Reshaping a nanobody against a bacterial 3'-5' exonuclease

The starting design is a 126-residue nanobody that lays its CDR3 loop along an exposed strand of a bacterial 3'-5' exonuclease, while CDR2 and nearby framework residues rest against a helix. All structures and outcomes here are computed predictions, and none comes from an experiment.

The target sequence: MAFDVETPNRYNNRICSIGLTVINDGAITETLYYLINPEAEFDRANIMIHGIKPIDVLDAPVFTEVWDEIREYFRSSLITAHNATFDLCVLRNTLQAYGISESKTNYVCTLQMARNTIKDVENYRLPTLCKYAGIELQHHNALSDSYGCAELLRHLLNSGVTLDDYIRTFYFAVENKSNHDYRSRSRSRKRLIT

The starting nanobody: EVQLVESGGGLVQPGGSLRLSCAASGRTISTYNMAWFRQAPGQEREFVAGIPAPGGLPLYADSVRGRFTNSRDNSKNTLYLQMNSLRAEDTAVYYCAAVESRKYTVSTEEEKYDYWGQGTLVTVSS

Residues are numbered sequentially along each chain, without an antibody numbering scheme. In CDR3, Val106 and Thr108 pair backbone to backbone with the target's Thr31 and Thr29. Tyr104 lies against target Tyr33, and Thr105 against Thr31 and Leu32. The binder's Lys103 and Lys112 form salt bridges with the target's Glu69 and Glu30, respectively.

In CDR2, Leu57 sits on the target helix at Leu143 and Tyr147, and Leu59 meets the strand at Ile28. Framework residues Asp62 and Arg65 pair with the helix's Arg154 and Glu151. Each design is compared with the baseline, meaning the best design so far.

The first design is Gly56Asp in CDR2, and the call is that predicted binding is flat. Glycine only grazes the target's Leu143, and aspartate finds no lasting partner. Elsewhere, the salt bridge from the binder's Lys112 to Glu30 disappears without apparent cost. The starting design remains the baseline.

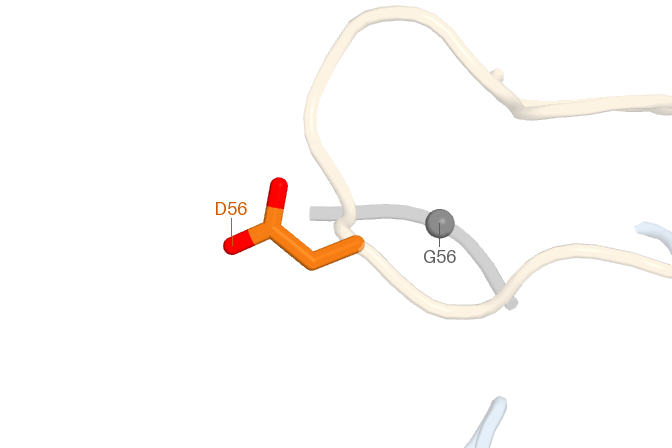
Gly56Asp, with the old binder laid onto the new pose, the old residue in gray and the new in orange; target residues, blue in these close-ups, are too distant to appear here. Throughout, dashed lines are the polar contacts of just the one model drawn; the text goes by what most predictions agree on, which may be fewer bonds.

Lys103Tyr in CDR3, compared with the baseline, produces equivalent predicted binding. Lysine lies against the target's Leu32 and Tyr34, hydrogen bonds to Tyr34 and forms a salt bridge with Glu69. Tyrosine gives up the polar links and simply rests on Tyr34 and Glu69. Exposed salt bridges compete with water, so a broad ring may be a fair trade. The baseline is unchanged.

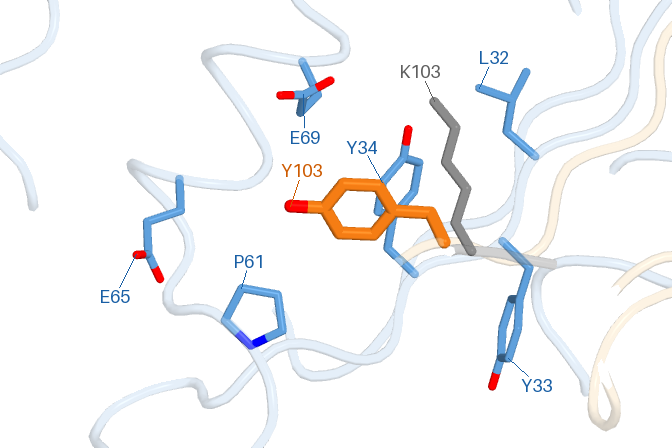
Lys103Tyr beside target residues Leu32, Tyr34 and Glu69.

When Tyr104Arg is introduced next door, the complex is predicted to be weaker. Arginine makes a backbone hydrogen bond with the target's Tyr33, but loses the packing that tyrosine has there. A flexible, charged side chain is probably a poor cover for this aromatic surface, and Tyr104 stays.

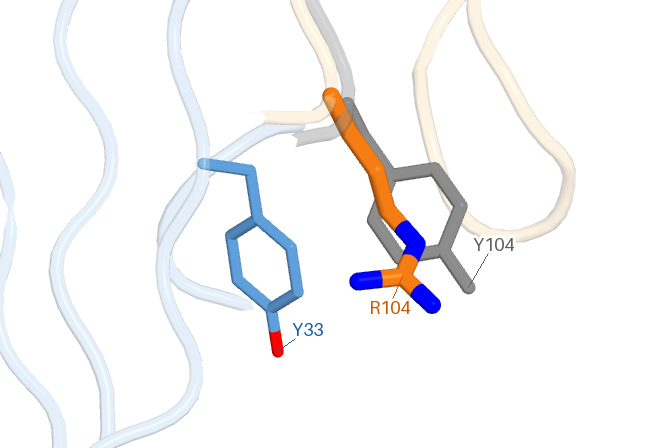
Tyr104Arg beside target residue Tyr33.

For Pro58Thr/Lys103Tyr, the call is that predicted binding is up. In CDR2, Pro58 has no steady contact, and threonine only brushes the target's Gln138. Tyr103 again trades lysine's polar links for packing on target Tyr34 and Glu69, and now also reaches Pro61. Since Lys103Tyr alone is neutral, the gain seems to need Thr58, by itself or in combination. Its faint contact explains little, though removing proline may let the loop settle differently. The pair becomes the baseline.

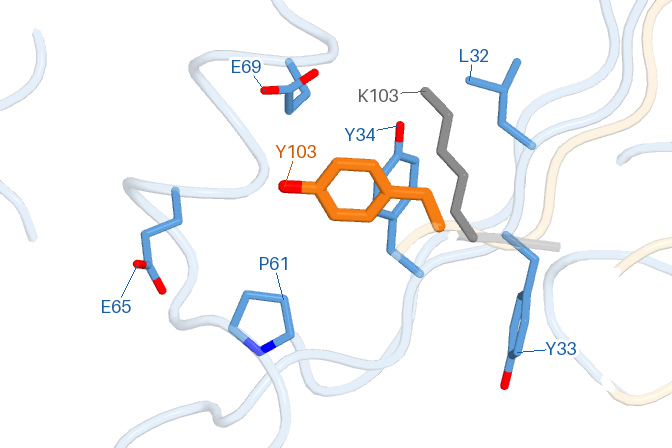
The Lys103Tyr substitution of Pro58Thr/Lys103Tyr, with target residues including Tyr34, Pro61 and Glu69.

Set against this baseline, Leu57Arg in CDR2 gives much looser predicted binding. Leucine nestles against the target's Gln138, Leu143 and Tyr147. Arginine still touches the latter two and adds a hydrogen bond to the backbone of Glu136. That bond likely cannot repay the cost of bringing a charge onto a largely hydrophobic patch. Leucine is kept.

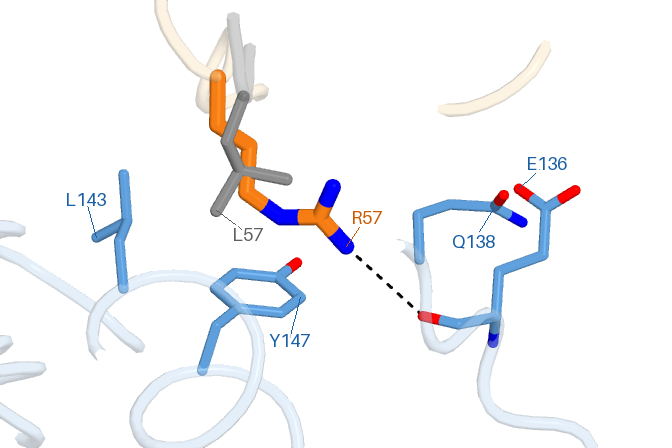
Leu57Arg among target residues Glu136, Gln138, Leu143 and Tyr147.

With Tyr103Phe, the modelled complex is about as tight as before. Removing the hydroxyl loses the contact with the target's Pro61, while the ring remains on Tyr34 and Glu69. The hydroxyl appears to contribute little, and the baseline keeps tyrosine.

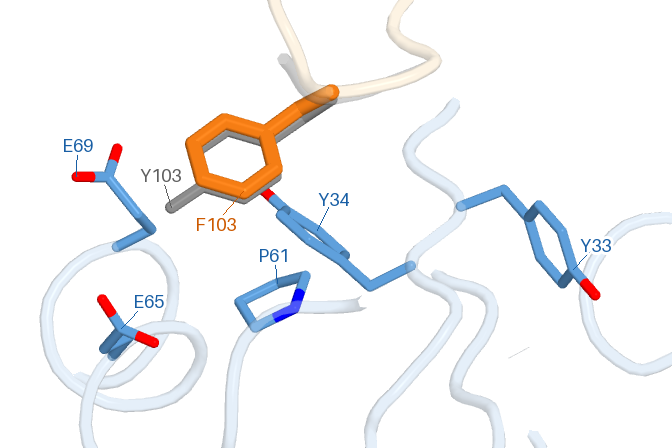
Tyr103Phe near target residues Tyr34, Pro61 and Glu69.

The call for Leu57Val is that predicted binding is down. Valine touches the target's Leu143 and Ser144 but no longer reaches Gln138 or Tyr147. It is hydrophobic like leucine, but shorter, which suggests that this patch needs reach as well as a nonpolar surface. Leucine stays.

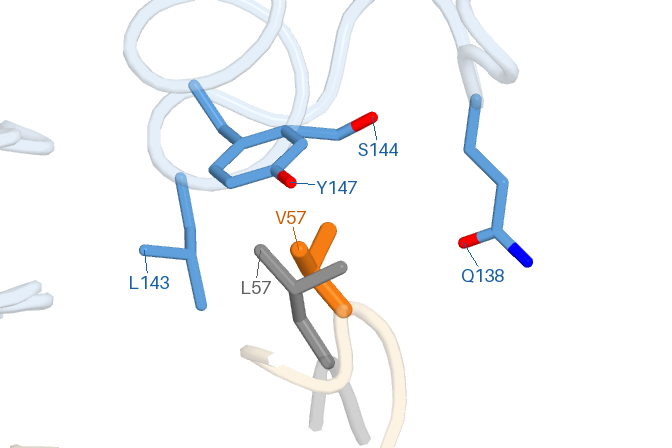
Leu57Val with target residues Gln138, Leu143, Ser144 and Tyr147.

Leu57Glu/Lys112Leu, measured against the baseline in the model, produces far looser predicted binding. Beforehand, Leu57 covers its patch on the target helix and Lys112 only skims target Glu30. Afterward, the binder cannot be placed reliably, so there are no new contacts to read. A charge at 57 is the natural suspect, given the arginine result, but the two substitutions are not separated. Neither is kept.

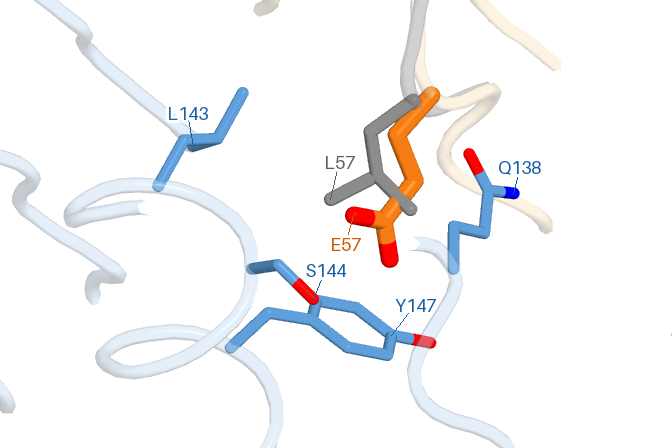
The Leu57Glu substitution of Leu57Glu/Lys112Leu, in an uncertain pose near target residues Leu143 and Tyr147.

When Tyr103Leu/Tyr104Pro is introduced, predicted affinity is essentially no different, although the pose shifts. Leu103 rests on the target's Leu32 and Glu69, leaving Tyr34 to Pro104. Proline has no backbone NH, and the hydrogen bond and packing that Tyr104 has with target Tyr33 both go.

The shift spreads across the interface. The binder's Leu59 moves from Ile28 to Tyr147, which Leu57 lets go, and Asp62 loses its salt bridge with Arg154. Meanwhile, binder Thr105 meets Glu30 and Ser107 hydrogen bonds to the backbone of Thr29. The gains and losses seem to cancel, and the baseline stands.

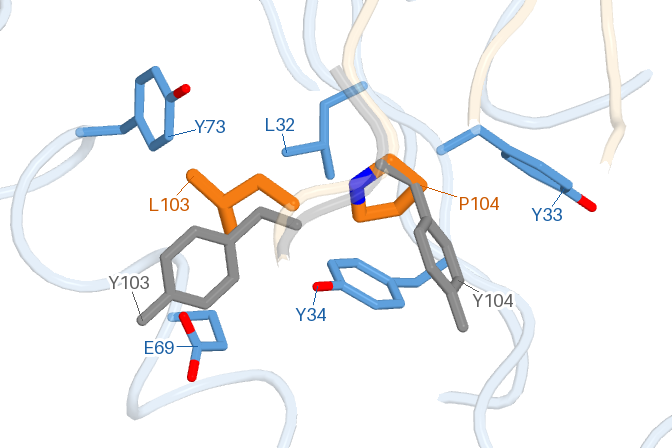
Tyr103Leu/Tyr104Pro, with the old binder laid onto the new pose, near target residues Leu32, Tyr33, Tyr34 and Glu69.

For Leu57Phe, the call is that predicted binding is up. Phenylalanine holds on to the target's Leu143 and Tyr147 and exchanges Gln138 for Thr31, so it spans the helix and the strand. The binder's Leu59 also gains contact with Tyr147. A large, uncharged ring plausibly fills this space better than leucine, without the shortfall of valine or the charge of arginine. Phe57 joins the baseline.

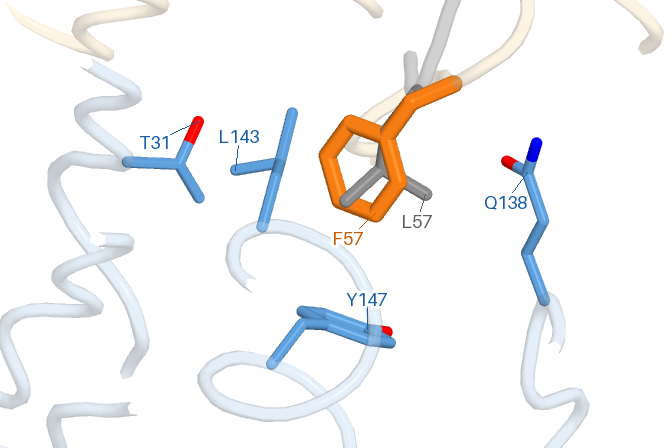
Leu57Phe among target residues Thr31, Gln138, Leu143 and Tyr147.

Arg102His in CDR3, compared with that baseline, yields tighter predicted binding. Arginine has no stable contact with the target, whereas histidine leans on Glu69 and hydrogen bonds to it. The binder's Tyr103 moves from Glu69 to Leu32, while Thr105 leaves Leu32 and, along with Val106, gains hydrogen bonding to target Thr31. The compact ring may suit the distance to Glu69 and help the loop seat along the strand. His102 is carried forward.

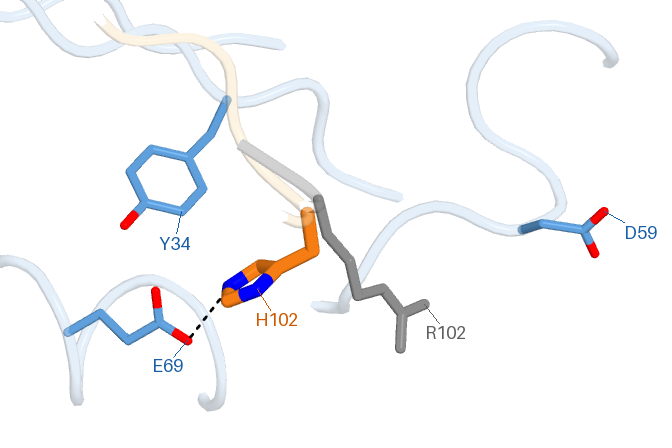
Arg102His with target residues Tyr34, Asp59 and Glu69.

When Tyr104Asp is introduced, the complex is expected to be weaker. Aspartate keeps both the backbone hydrogen bond and contact with the target's Tyr33, but its neighbors change. His102 loses its hydrogen bond to Glu69, Tyr103 slips from Leu32 back to Glu69, and Val106 loses some of its bonding to Thr31. Phe57 picks up target Gln138, apparently without making up the difference. Both charges have now fared poorly at 104, suggesting that a neutral side chain suits it better. Tyrosine remains.

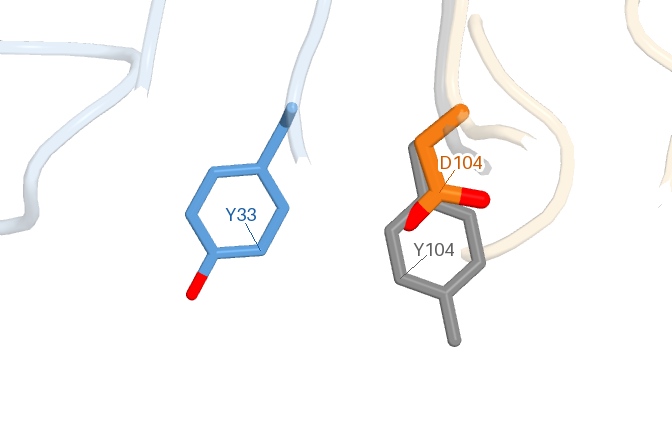
Tyr104Asp beside target residue Tyr33.

The call for Gly56Asp/Thr108Val is that predicted binding is flat. Aspartate, like glycine, only brushes the target's Gln138. In CDR3, valine preserves threonine's backbone pairing and packing with target Thr29, but lacks the hydroxyl that bonds to that residue's backbone. Neither substitution is adopted.

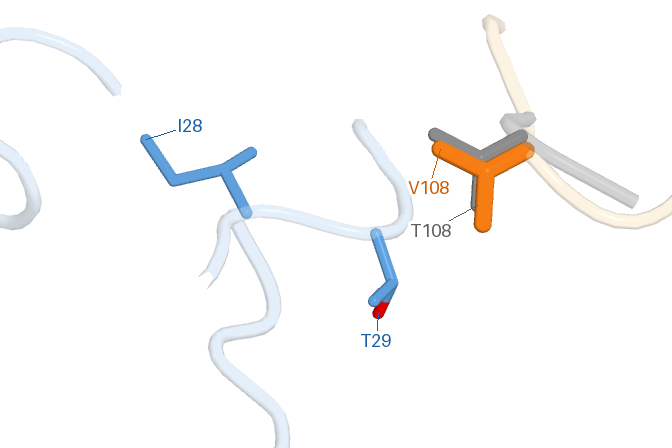
The Thr108Val substitution of Gly56Asp/Thr108Val, beside target residues Ile28 and Thr29.

Thr108Val alone also gives predicted binding equivalent to the baseline. Again the side-chain hydrogen bond goes, while the backbone pairing and packing with target Thr29 survive. Threonine and valine are similarly sized, beta-branched residues that favor strands, so shape probably matters more here than the hydroxyl. The baseline keeps threonine.

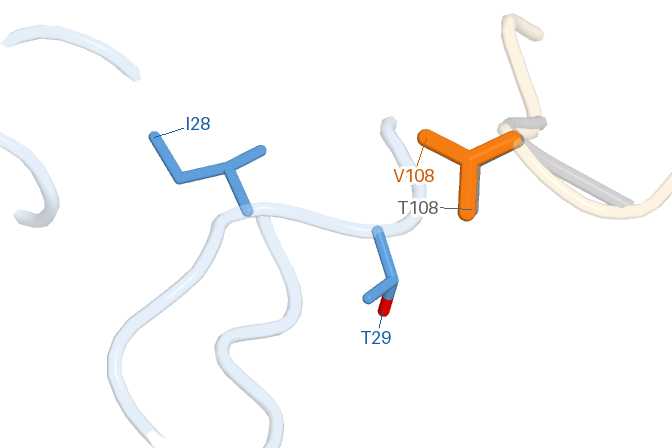
Thr108Val beside target residues Ile28 and Thr29.

With Leu59Val/Thr105Gln, the modelled complex is weaker. In CDR2, the shorter Val59 retains the target's Tyr147 but loses Ile28. In CDR3, Gln105 gives up threonine's hydrogen bond to the Thr31 backbone, instead bonding to Glu30 and lying against Leu32. The binder's Phe57 also moves from Thr31 to Ser144, and Val106 loses some hydrogen bonding to Thr31. The grip on the strand seems to loosen, though the loss cannot be assigned to either substitution alone. Both are dropped.

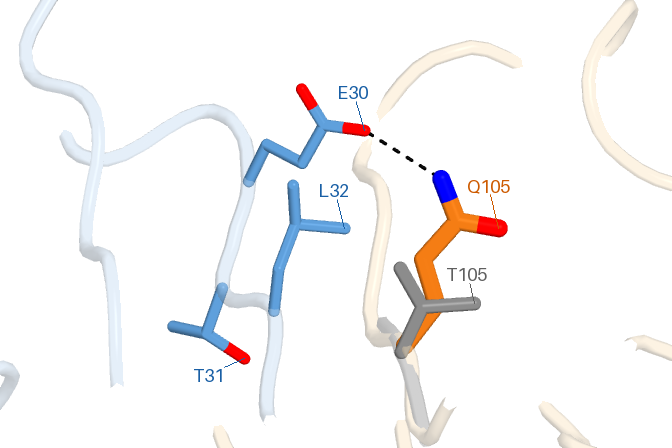
The Thr105Gln substitution of Leu59Val/Thr105Gln, with target residues Glu30, Thr31 and Leu32.

For Ser107Pro in CDR3, the call is that predicted binding is sharply down. Serine makes only glancing contact with the target's Thr29 and Glu30, yet with proline no dependable pose emerges. Position 107 lies between Val106 and Thr108, which both pair with the target backbone, and proline's ring probably prevents the conformation that this pairing needs. Serine stays.

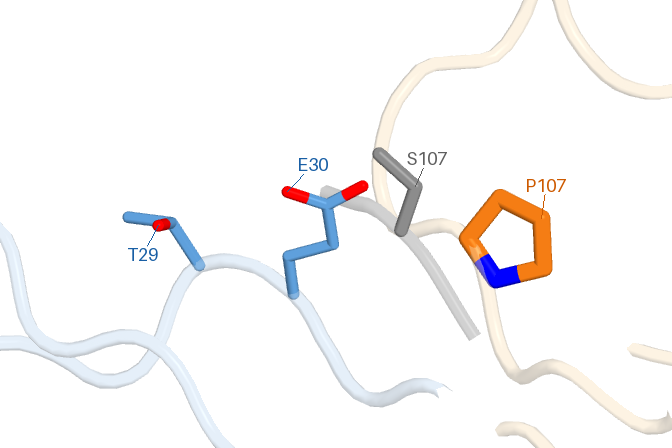
Ser107Pro in an uncertain pose near target residues Thr29 and Glu30.

Gly56Ser, compared with the baseline, leaves predicted binding about the same. Serine skims the target's Gln138 just as glycine does. Together with the aspartate results, this suggests a position at the rim of the interface that tolerates small side chains without gaining from them. Glycine is retained.

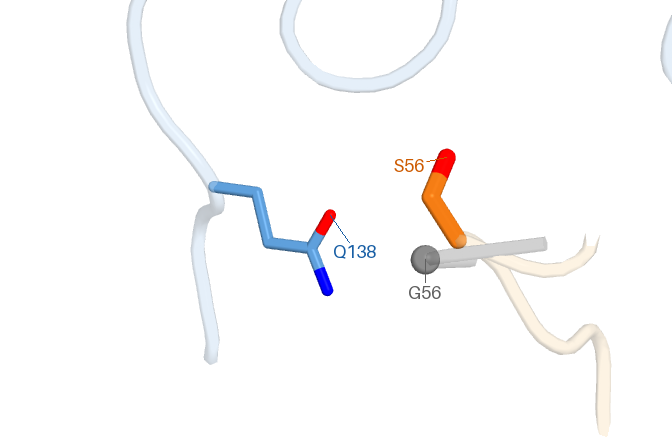
Gly56Ser near target residue Gln138.

The best design overall carries Leu57Phe/Pro58Thr/Arg102His/Lys103Tyr. It is predicted to bind far better than the starting nanobody, and its interface is modelled with confidence.

Its sequence: EVQLVESGGGLVQPGGSLRLSCAASGRTISTYNMAWFRQAPGQEREFVAGIPAPGGFTLYADSVRGRFTNSRDNSKNTLYLQMNSLRAEDTAVYYCAAVESHYYTVSTEEEKYDYWGQGTLVTVSS

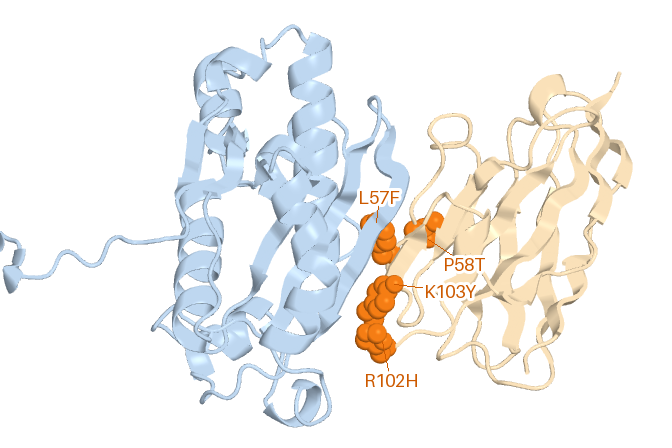
The final complex, with the target in pale blue, the binder in pale orange and the side chains that differ from the start as orange spheres.

For this target, the predictions favor a CDR3 that pairs backbone to backbone with the exposed strand, through binder positions 104, 106 and 108 against target Tyr33, Thr31 and Thr29. Along that stretch they favor tyrosine over a charge at 104, accept threonine or valine at 108, and argue strongly against proline at 107. Histidine at 102 is preferred to arginine for engaging the target's Glu69, while 103 accepts tyrosine or phenylalanine against Tyr34.

On the CDR2 side, the predictions favor a large hydrophobic residue at 57 to cover the target's Leu143 and Tyr147, with phenylalanine the best of those tried and short or charged side chains best avoided. Thr58 is favored in the company of Tyr103, and Leu59 and Thr105 are worth keeping, since replacing them together lowers predicted binding. Position 56 offers little. The binder's Asp62, Arg65 and Lys112 form salt bridges with Arg154, Glu151 and Glu30 in the final model, but the clearest preferences are for an undisturbed strand pairing and a well-covered hydrophobic patch beside it.